# Editing a minibinder against Erysipelotrichales dUTP diphosphatase

Target, dUTP diphosphatase from Erysipelotrichales: MIEQLHELLEMQRVLDEAILKEHGNVYDEKIAEQMKIALFVELGELMNEMPTKFKHWKKTAKDNREAALVEYVDALHFALSLTNHTVQRGKYDDDYEEYSDLVHLDYSWILYSIMHECCSPDANLKMILGHLFILGNKLGFTWDEVYQVYKAKNQVNYERLANGY

Starting minibinder: SRREQRERMLEFARQVLRFLAERDGGGPEVGEALFDMLLAEIDEDSSLREIFEAFLRVIERRR

Predicted structure:
Amino acid sequence: MIEQLHELLEMQRVLDEAILKEHGNVYDEKIAEQMKIALFVELGELMNEMPTKFKHWKKTAKDNREAALVEYVDALHFALSLTNHTVQRGKYDDDYEEYSDLVHLDYSWILYSIMHECCSPDANLKMILGHLFILGNKLGFTWDEVYQVYKAKNQVNYERLANGY
Amino acid sequence: SRREQRERMLEFARQVLRFLAERDGGGPEVGEALFDMLLAEIDEDSSLREIFEAFLRVIERRR
Repeated sequence: MIEQLHELLEMQRVLDEAILKEHGNVYDEKIAEQMKIALFVELGELMNEMPTKFKHWKKTAKDNREAALVEYVDALHFALSLTNHTVQRGKYDDDYEEYSDLVHLDYSWILYSIMHECCSPDANLKMILGHLFILGNKLGFTWDEVYQVYKAKNQVNYERLANGY
Repeated sequence: SRREQRERMLEFARQVLRFLAERDGGGPEVGEALFDMLLAEIDEDSSLREIFEAFLRVIERRR
């Protein structure tokens, strides 16, 4: 898991650098804010694909696990980007066990914790990634399927950039 | 402070709702209407968690 996670962080760093170079931009606080907003947009879509897990106002709703996995991986892209913004290359060392107490929170509490961190002036942006791993575990996503879907989507995004689309 | 956190949370929520409105094909006025729906569900005594819950309800209802 940790070796593959470092691989994903590196893949995301390469993609982000390519996008920034194409647009003549630098990763700054404006870009980080945009990534936080996009992250939560995708978490909102994830919530809408798994209504029975979030148990707020849906009684007979139908979950869509396949769509939810896609939305989760879309959120993961932004969380990896934010982590790379605050953690030196190769220095991410958090592990799943540091976040294990979060497994007892309901799904909406985990989303609230992520939003609260996104809104914090002294945000520990790498902890968003840890919260997202706990969320994926609670939703029943395996690491292997998350890893494979991320790699497939990263390849598509890179090809799109290389072809000008 | 809690007041500052509340302001940041509301501005963040506003930006998310504007993004969703644009993705849905609406203009800036649609995003502001979604934010007004959020504000209508809260008051100055609402907790950060209550604001968050209202925000989630608005996200779902725009669907």

All structures and outcomes here were predicted by a model, and none was measured in an experiment.

## Candidate 1: F12->E and F55->M

The starting design was the first baseline. Its F12, in helix 1, lay against target K36, I37, F40, M115, C118 and C119, while its F55, in helix 3, shared F40 and M115.

Predicted affinity was far lower, and the binder could not be placed reliably. Putting a carboxylate into this largely nonpolar patch was probably costly, though the methionine may have contributed. Neither edit was kept.

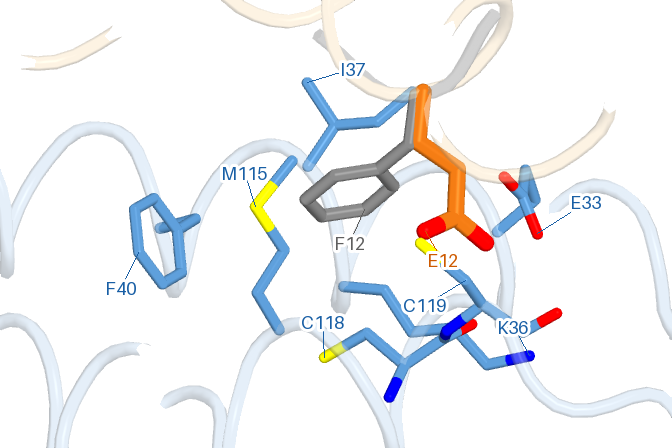
F12->E overlaid on the baseline pose near target I37, F40 and M115, with the old side chain gray, the new one orange and target residues blue. Dashes in these pictures mark polar contacts in a single prediction; some don't hold up in repeat predictions, and the text doesn't count them.

## Candidate 2: R8->F and F55->L

Binder R8, in helix 1, rested on target C119 and P121, and binder F55 on target F40 and M115.

The pair gave much lower predicted affinity and no dependable pose, so the baseline stayed. A rigid ring may fit poorly where a flexible arginine met the end of a target helix, but its effect could not be separated from the leucine's.

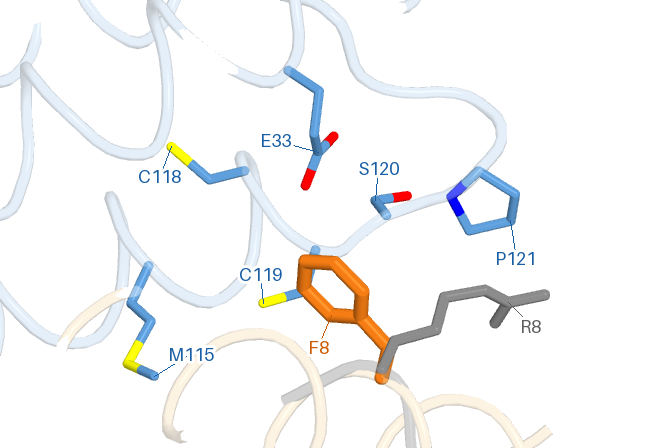
R8->F overlaid on the baseline pose beside target C119, S120 and P121.

## Candidate 3: F19->E and R23->K

In binder helix 1, F19 touched target I37 and V41, and R23 formed salt bridges with target E42 and E45.

Predicted affinity was higher, and this became the baseline. E19 retained contact with V41, while K23 bridged to E42 and lay along V41 and E45. Binder V16 also reached target F40, although binder E60 lost its salt bridge to target K58. Glutamate and lysine one turn apart may stabilize the helix while their carbon stems cover V41, but neither edit was tested alone.

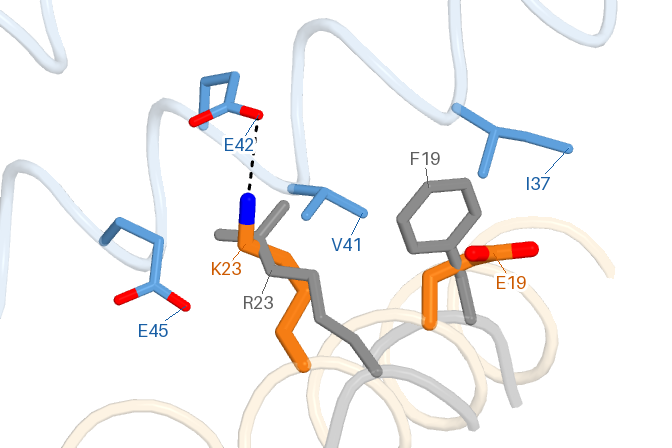
F19->E and R23->K alongside target I37, V41, E42 and E45.

## Candidate 4: R8->F and V16->W

Binder R8 now leaned on target P121, and binder V16 sat against target I37, F40 and V41.

Predicted affinity fell far below the baseline, with no trustworthy pose, and both edits were dropped. Tryptophan may be too bulky for a site where valine already met the target helix. However, R8->F had now appeared in two large losses and could also have been responsible.

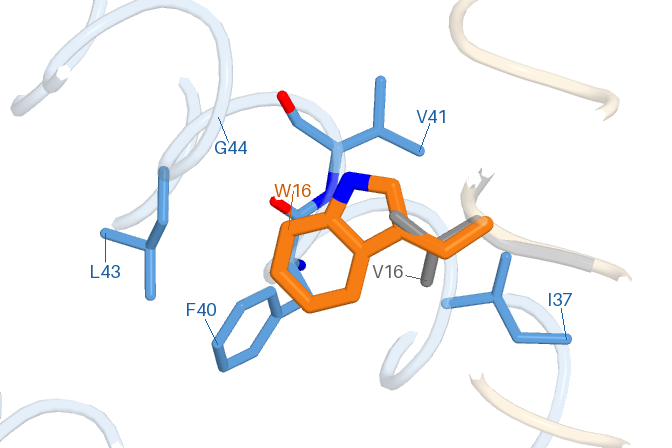
V16->W overlaid on the baseline pose near target I37, F40 and V41.

## Candidate 5: R62->T and R63->K

At the binder's C-terminus, R62 and R63 both formed salt bridges with target E45, and R63 also touched target N48.

Predicted affinity was essentially unchanged, so the baseline stood. T62 only grazed target N48 and K55, and K63 kept the N48 contact. Both salt bridges disappeared without evident cost, suggesting that these probably exposed charge pairs added little.

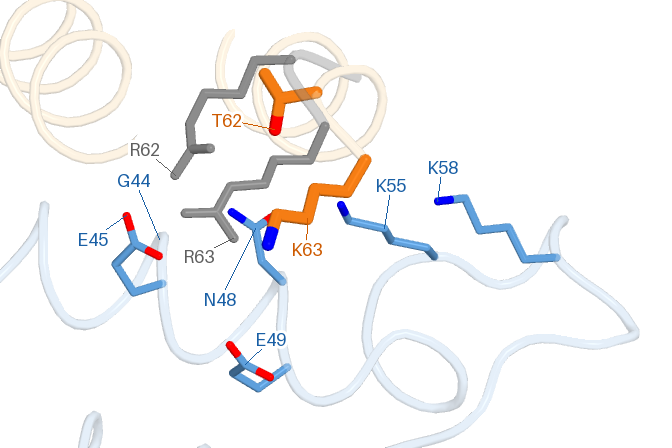
R62->T and R63->K near target E45, N48 and K55.

## Candidate 6: F52->Y and R62->K

Binder F52, in helix 3, nestled among target S108, L111, Y112 and M115. Binder R62 paired with target E45.

This candidate had much lower predicted affinity and was set aside. Y52 hydrogen-bonded to the backbone of S108 and Y112, K62 made no lasting contact, and binder L48 lost target Y112. Since candidate 5 had tolerated losing the R62 salt bridge, tyrosine was the likelier cause. Its new hydrogen bonds may not have repaid the cost of burying a hydroxyl.

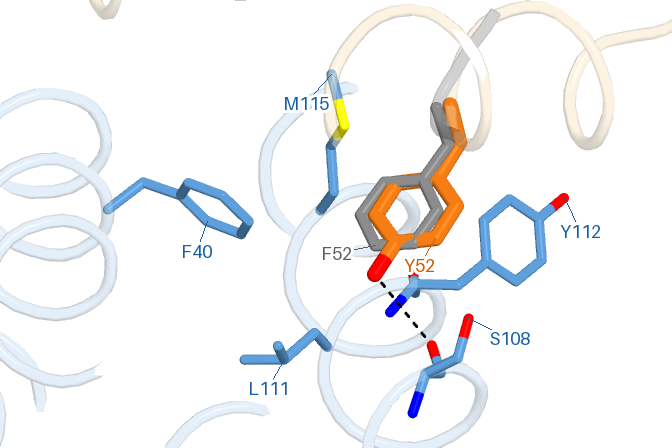
F52->Y among target S108, L111, Y112 and M115.

## Candidate 7: L20->Y and F52->Y

Binder L20, in helix 1, contacted target V41 and E45, while binder F52 occupied the site at target S108, L111, Y112 and M115.

Again predicted affinity was far lower, and the baseline held. Y20 left V41 for target G44 and a hydrogen bond to N48. Y52 stayed against L111, Y112 and M115, this time without hydrogen bonds. A second large loss with F52->Y strengthened the inference that this site disfavors a hydroxyl, though Y20 may have added to it.

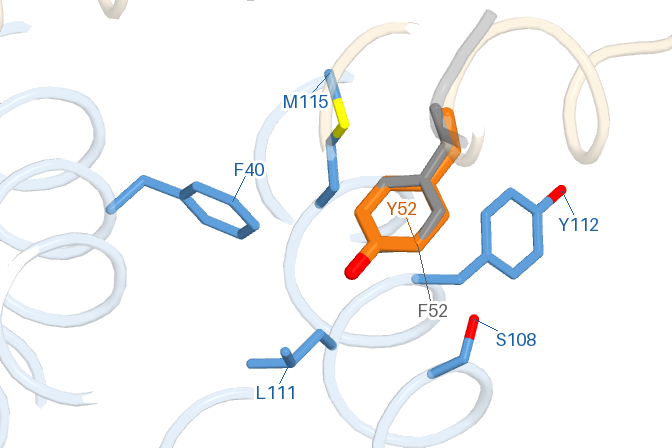
F52->Y shown with target F40, L111, Y112 and M115.

## Candidate 8: L48->Q and E60->L

Both edits lay in binder helix 3. L48 touched target Y112, while E60 rested on the target loop residues K55 and W57 and made a backbone hydrogen bond to K55.

The result was higher predicted affinity, and both edits entered the baseline. Q48 still touched Y112. L60 preserved the loop contacts and added target M47 and F54, while binder I59 shifted from target M47 to F40. Leucine plausibly suited this hydrophobic corner better than a glutamate with no salt bridge, although Q48's share remained unknown.

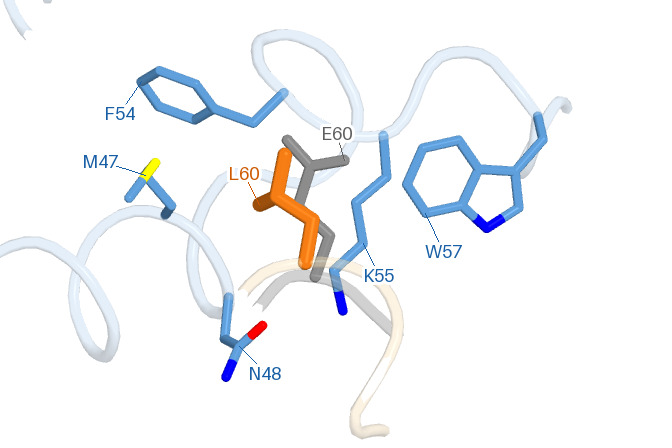
E60->L beside target M47, F54, K55 and W57.

## Candidate 9: M9->R and Q15->D

In binder helix 1, M9 lay on target M115 and C119, and Q15 on target I37.

Predicted affinity hardly moved, and the edits were not adopted. R9 kept C119 and exchanged M115 for a hydrogen bond to target H116. D15 still touched I37, while binder Q48 lost target Y112. The polar gain may have offset the lost packing, as might happen at an interface rim.

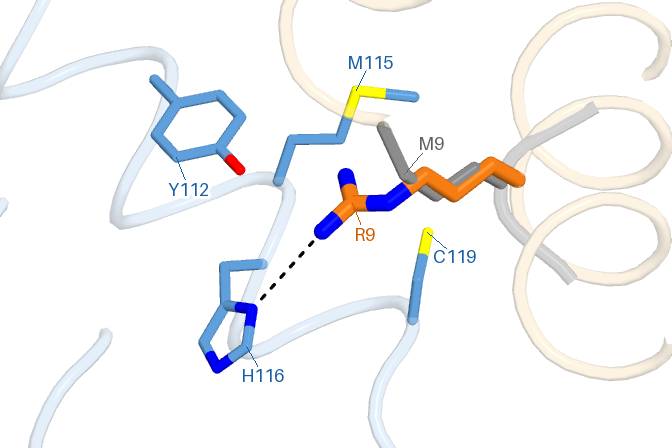
M9->R near target M115, H116 and C119.

## Candidate 10: Q5->V and F55->V

Binder Q5, early in helix 1, only brushed target H116, C119, S120 and P121 in this baseline. Binder F55 contacted target F40 and M115.

There was no appreciable change in predicted affinity, and the baseline remained. V5 was similarly peripheral, V55 kept M115 but lost F40, and binder Q48 gained a hydrogen bond to H116. Position 55 apparently did not require an aromatic ring, at least in this pairing, which shifted suspicion in candidates 1 and 2 toward F12->E and R8->F.

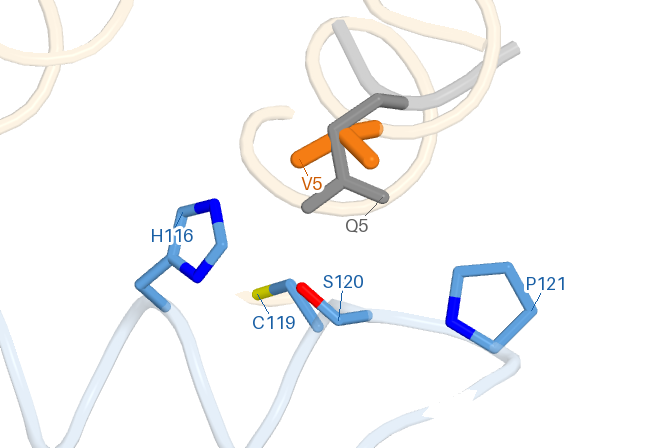
Q5->V near target H116, C119, S120 and P121.

## Candidate 11: F12->A and R49->Q

Binder F12 spanned target K36, I37, F40, M115, C118 and C119. Binder R49, in helix 3, hydrogen-bonded to target S108 and lay against Y112.

Predicted affinity dropped sharply, no credible pose emerged, and the candidate was discarded. Alanine would leave most of the phenylalanine's space empty, a likely cause given candidate 1. Shortening R49 could also have mattered.

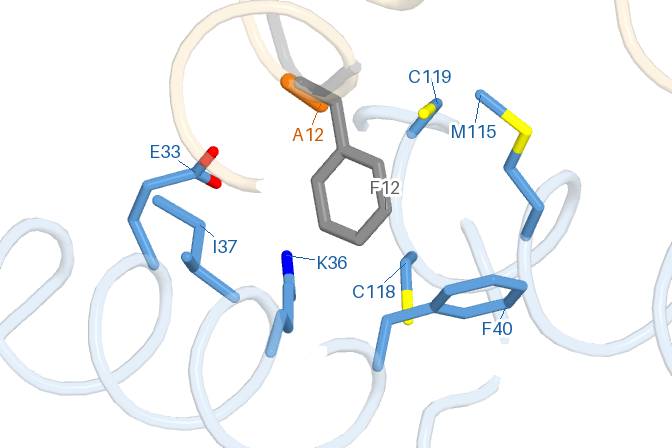
F12->A overlaid on the baseline pose amid target K36, I37, F40, M115, C118 and C119.

## Candidate 12: F55->Q and R61->Q

In binder helix 3, F55 covered target F40 and M115, and R61 leaned on target W57.

The baseline stayed, as predicted affinity was far lower and the binder's placement uncertain. With valine tolerated at position 55, a polar amide against this nonpolar surface seemed a likelier problem than reduced size. A cost from replacing R61 could not be excluded.

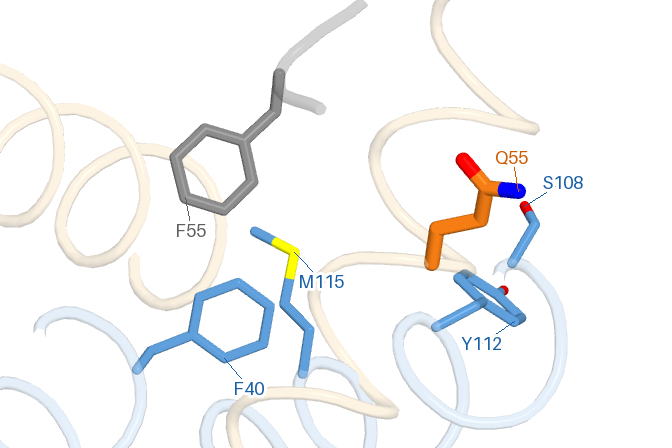
F55->Q overlaid on the baseline pose near target F40 and M115.

## Candidate 13: L20->F and L60->I

Binder L20 touched target V41 and E45, and binder L60 met target M47, F54, K55 and W57.

Predicted affinity was lower, and both leucines were retained. F20 added target G44, but binder E19 and K23 lost V41, even as K23 found a salt bridge with target E71. I60 no longer reached F54, and binder I59 lost target F40. The larger ring may have displaced its neighbors, and isoleucine's earlier branching may have fit the loop less well.

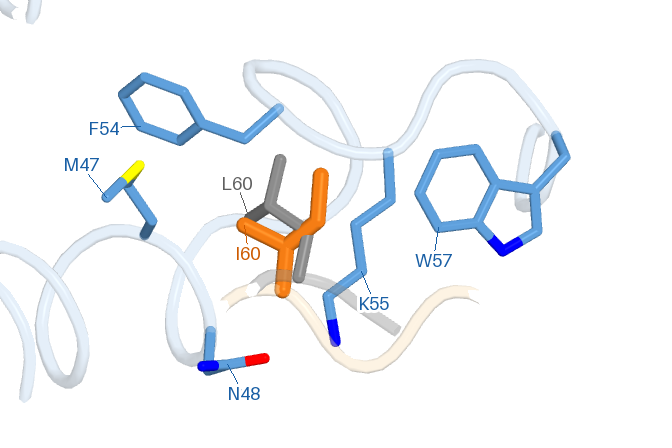
L60->I with target M47, F54, K55 and W57.

## Candidate 14: L60->W and R61->L

Binder L60 filled the corner formed by target M47, F54, K55 and W57, with binder R61 also against W57.

These edits lowered predicted affinity and were not carried forward. W60 touched the same residues as leucine, whereas L61 had no persistent contact. Binder I59 moved from target F40 back to M47, and binder M9 lost target C119. Either the bulky indole nudged the binder or losing arginine's contact with W57 was costly; the contacts did not settle which.

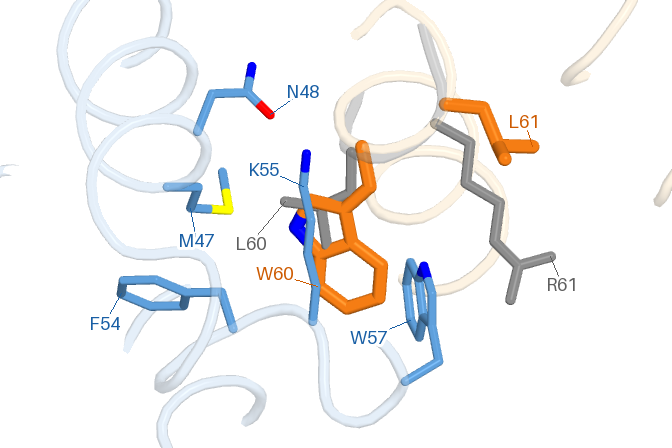
L60->W and R61->L near target M47, F54, K55 and W57.

## Candidate 15: M9->K and F12->L

Binder M9 touched target M115 and C119, which binder F12 also contacted along with K36, I37, F40 and C118.

Lower predicted affinity left the baseline in place. K9 lay along target Y112, M115, H116 and C119 and hydrogen-bonded to H116, but L12 lost F40 and C118. Because a positive residue at position 9 had been tolerated in candidate 9, incomplete filling of the F12 site was the likelier explanation.

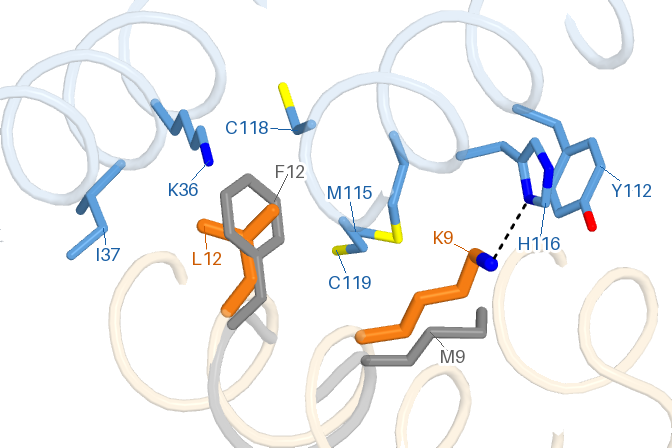
M9->K and F12->L near target I37, M115, H116, C118 and C119.

## Candidate 16: K23->R and F55->Q

In this baseline, binder K23 ran along target V41 and E45, and binder F55 rested on target F40 and M115.

Predicted affinity was much lower, the pose was unresolved, and neither edit was kept. Arginine at position 23 had been compatible with the starting complex, while F55->Q had now accompanied two large losses, making the glutamine the stronger suspect.

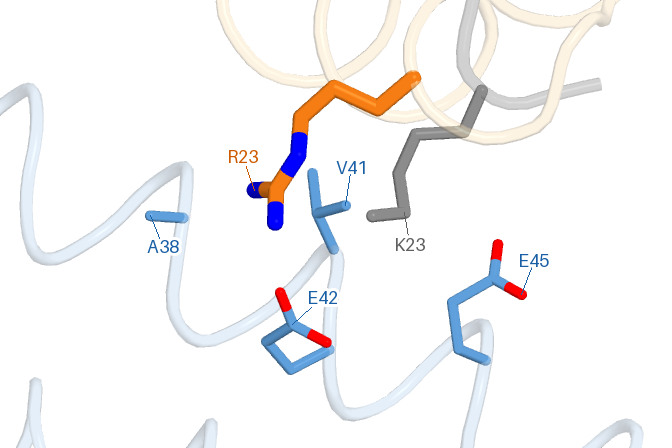
K23->R overlaid on the baseline pose near target V41, E42 and E45.

## The best design

Candidate 8 was best overall, carrying F19->E, R23->K, L48->Q and E60->L. Its predicted affinity was far higher than the starting design's, and its interface was modelled with confidence.

Final sequence: SRREQRERMLEFARQVLRELAEKDGGGPEVGEALFDMLLAEIDEDSSQREIFEAFLRVILRRR

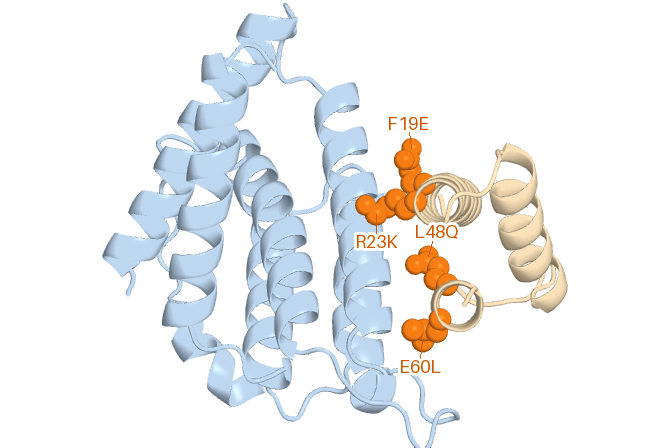
The whole final complex, with the target pale blue, the binder pale orange and the side chains that differ from the start as orange spheres.

## What the predictions favor

The predictions favored a nonpolar core over target I37, F40, V41, L111, Y112 and M115, with the caveat that edits always came in pairs. Binder positions 12 and 52 did best with phenylalanine. Position 55 appeared to need a nonpolar side chain, with valine tolerated. Compact aliphatic residues suited V16 and L20, and leucine was the best residue tried at position 60, against target M47, F54 and the K55 to W57 loop.

Around this core, the predictions favored binder E19 and K23 together beside target V41, and accepted glutamine at position 48. R8, R49 and R61 seemed prudent to keep, since every candidate replacing one had lower predicted affinity. Binder positions 5, 9, 15, 62 and 63 were more permissive.

The changes to avoid, on these predictions, were shrinking or charging F12, adding a hydroxyl to F52, placing glutamine at 55, and, less certainly, introducing aromatic rings at 8, 16, 20 or 60. Extra hydrogen bonds or salt bridges were no dependable route to higher predicted affinity, and well-fitted nonpolar contact appeared to matter more.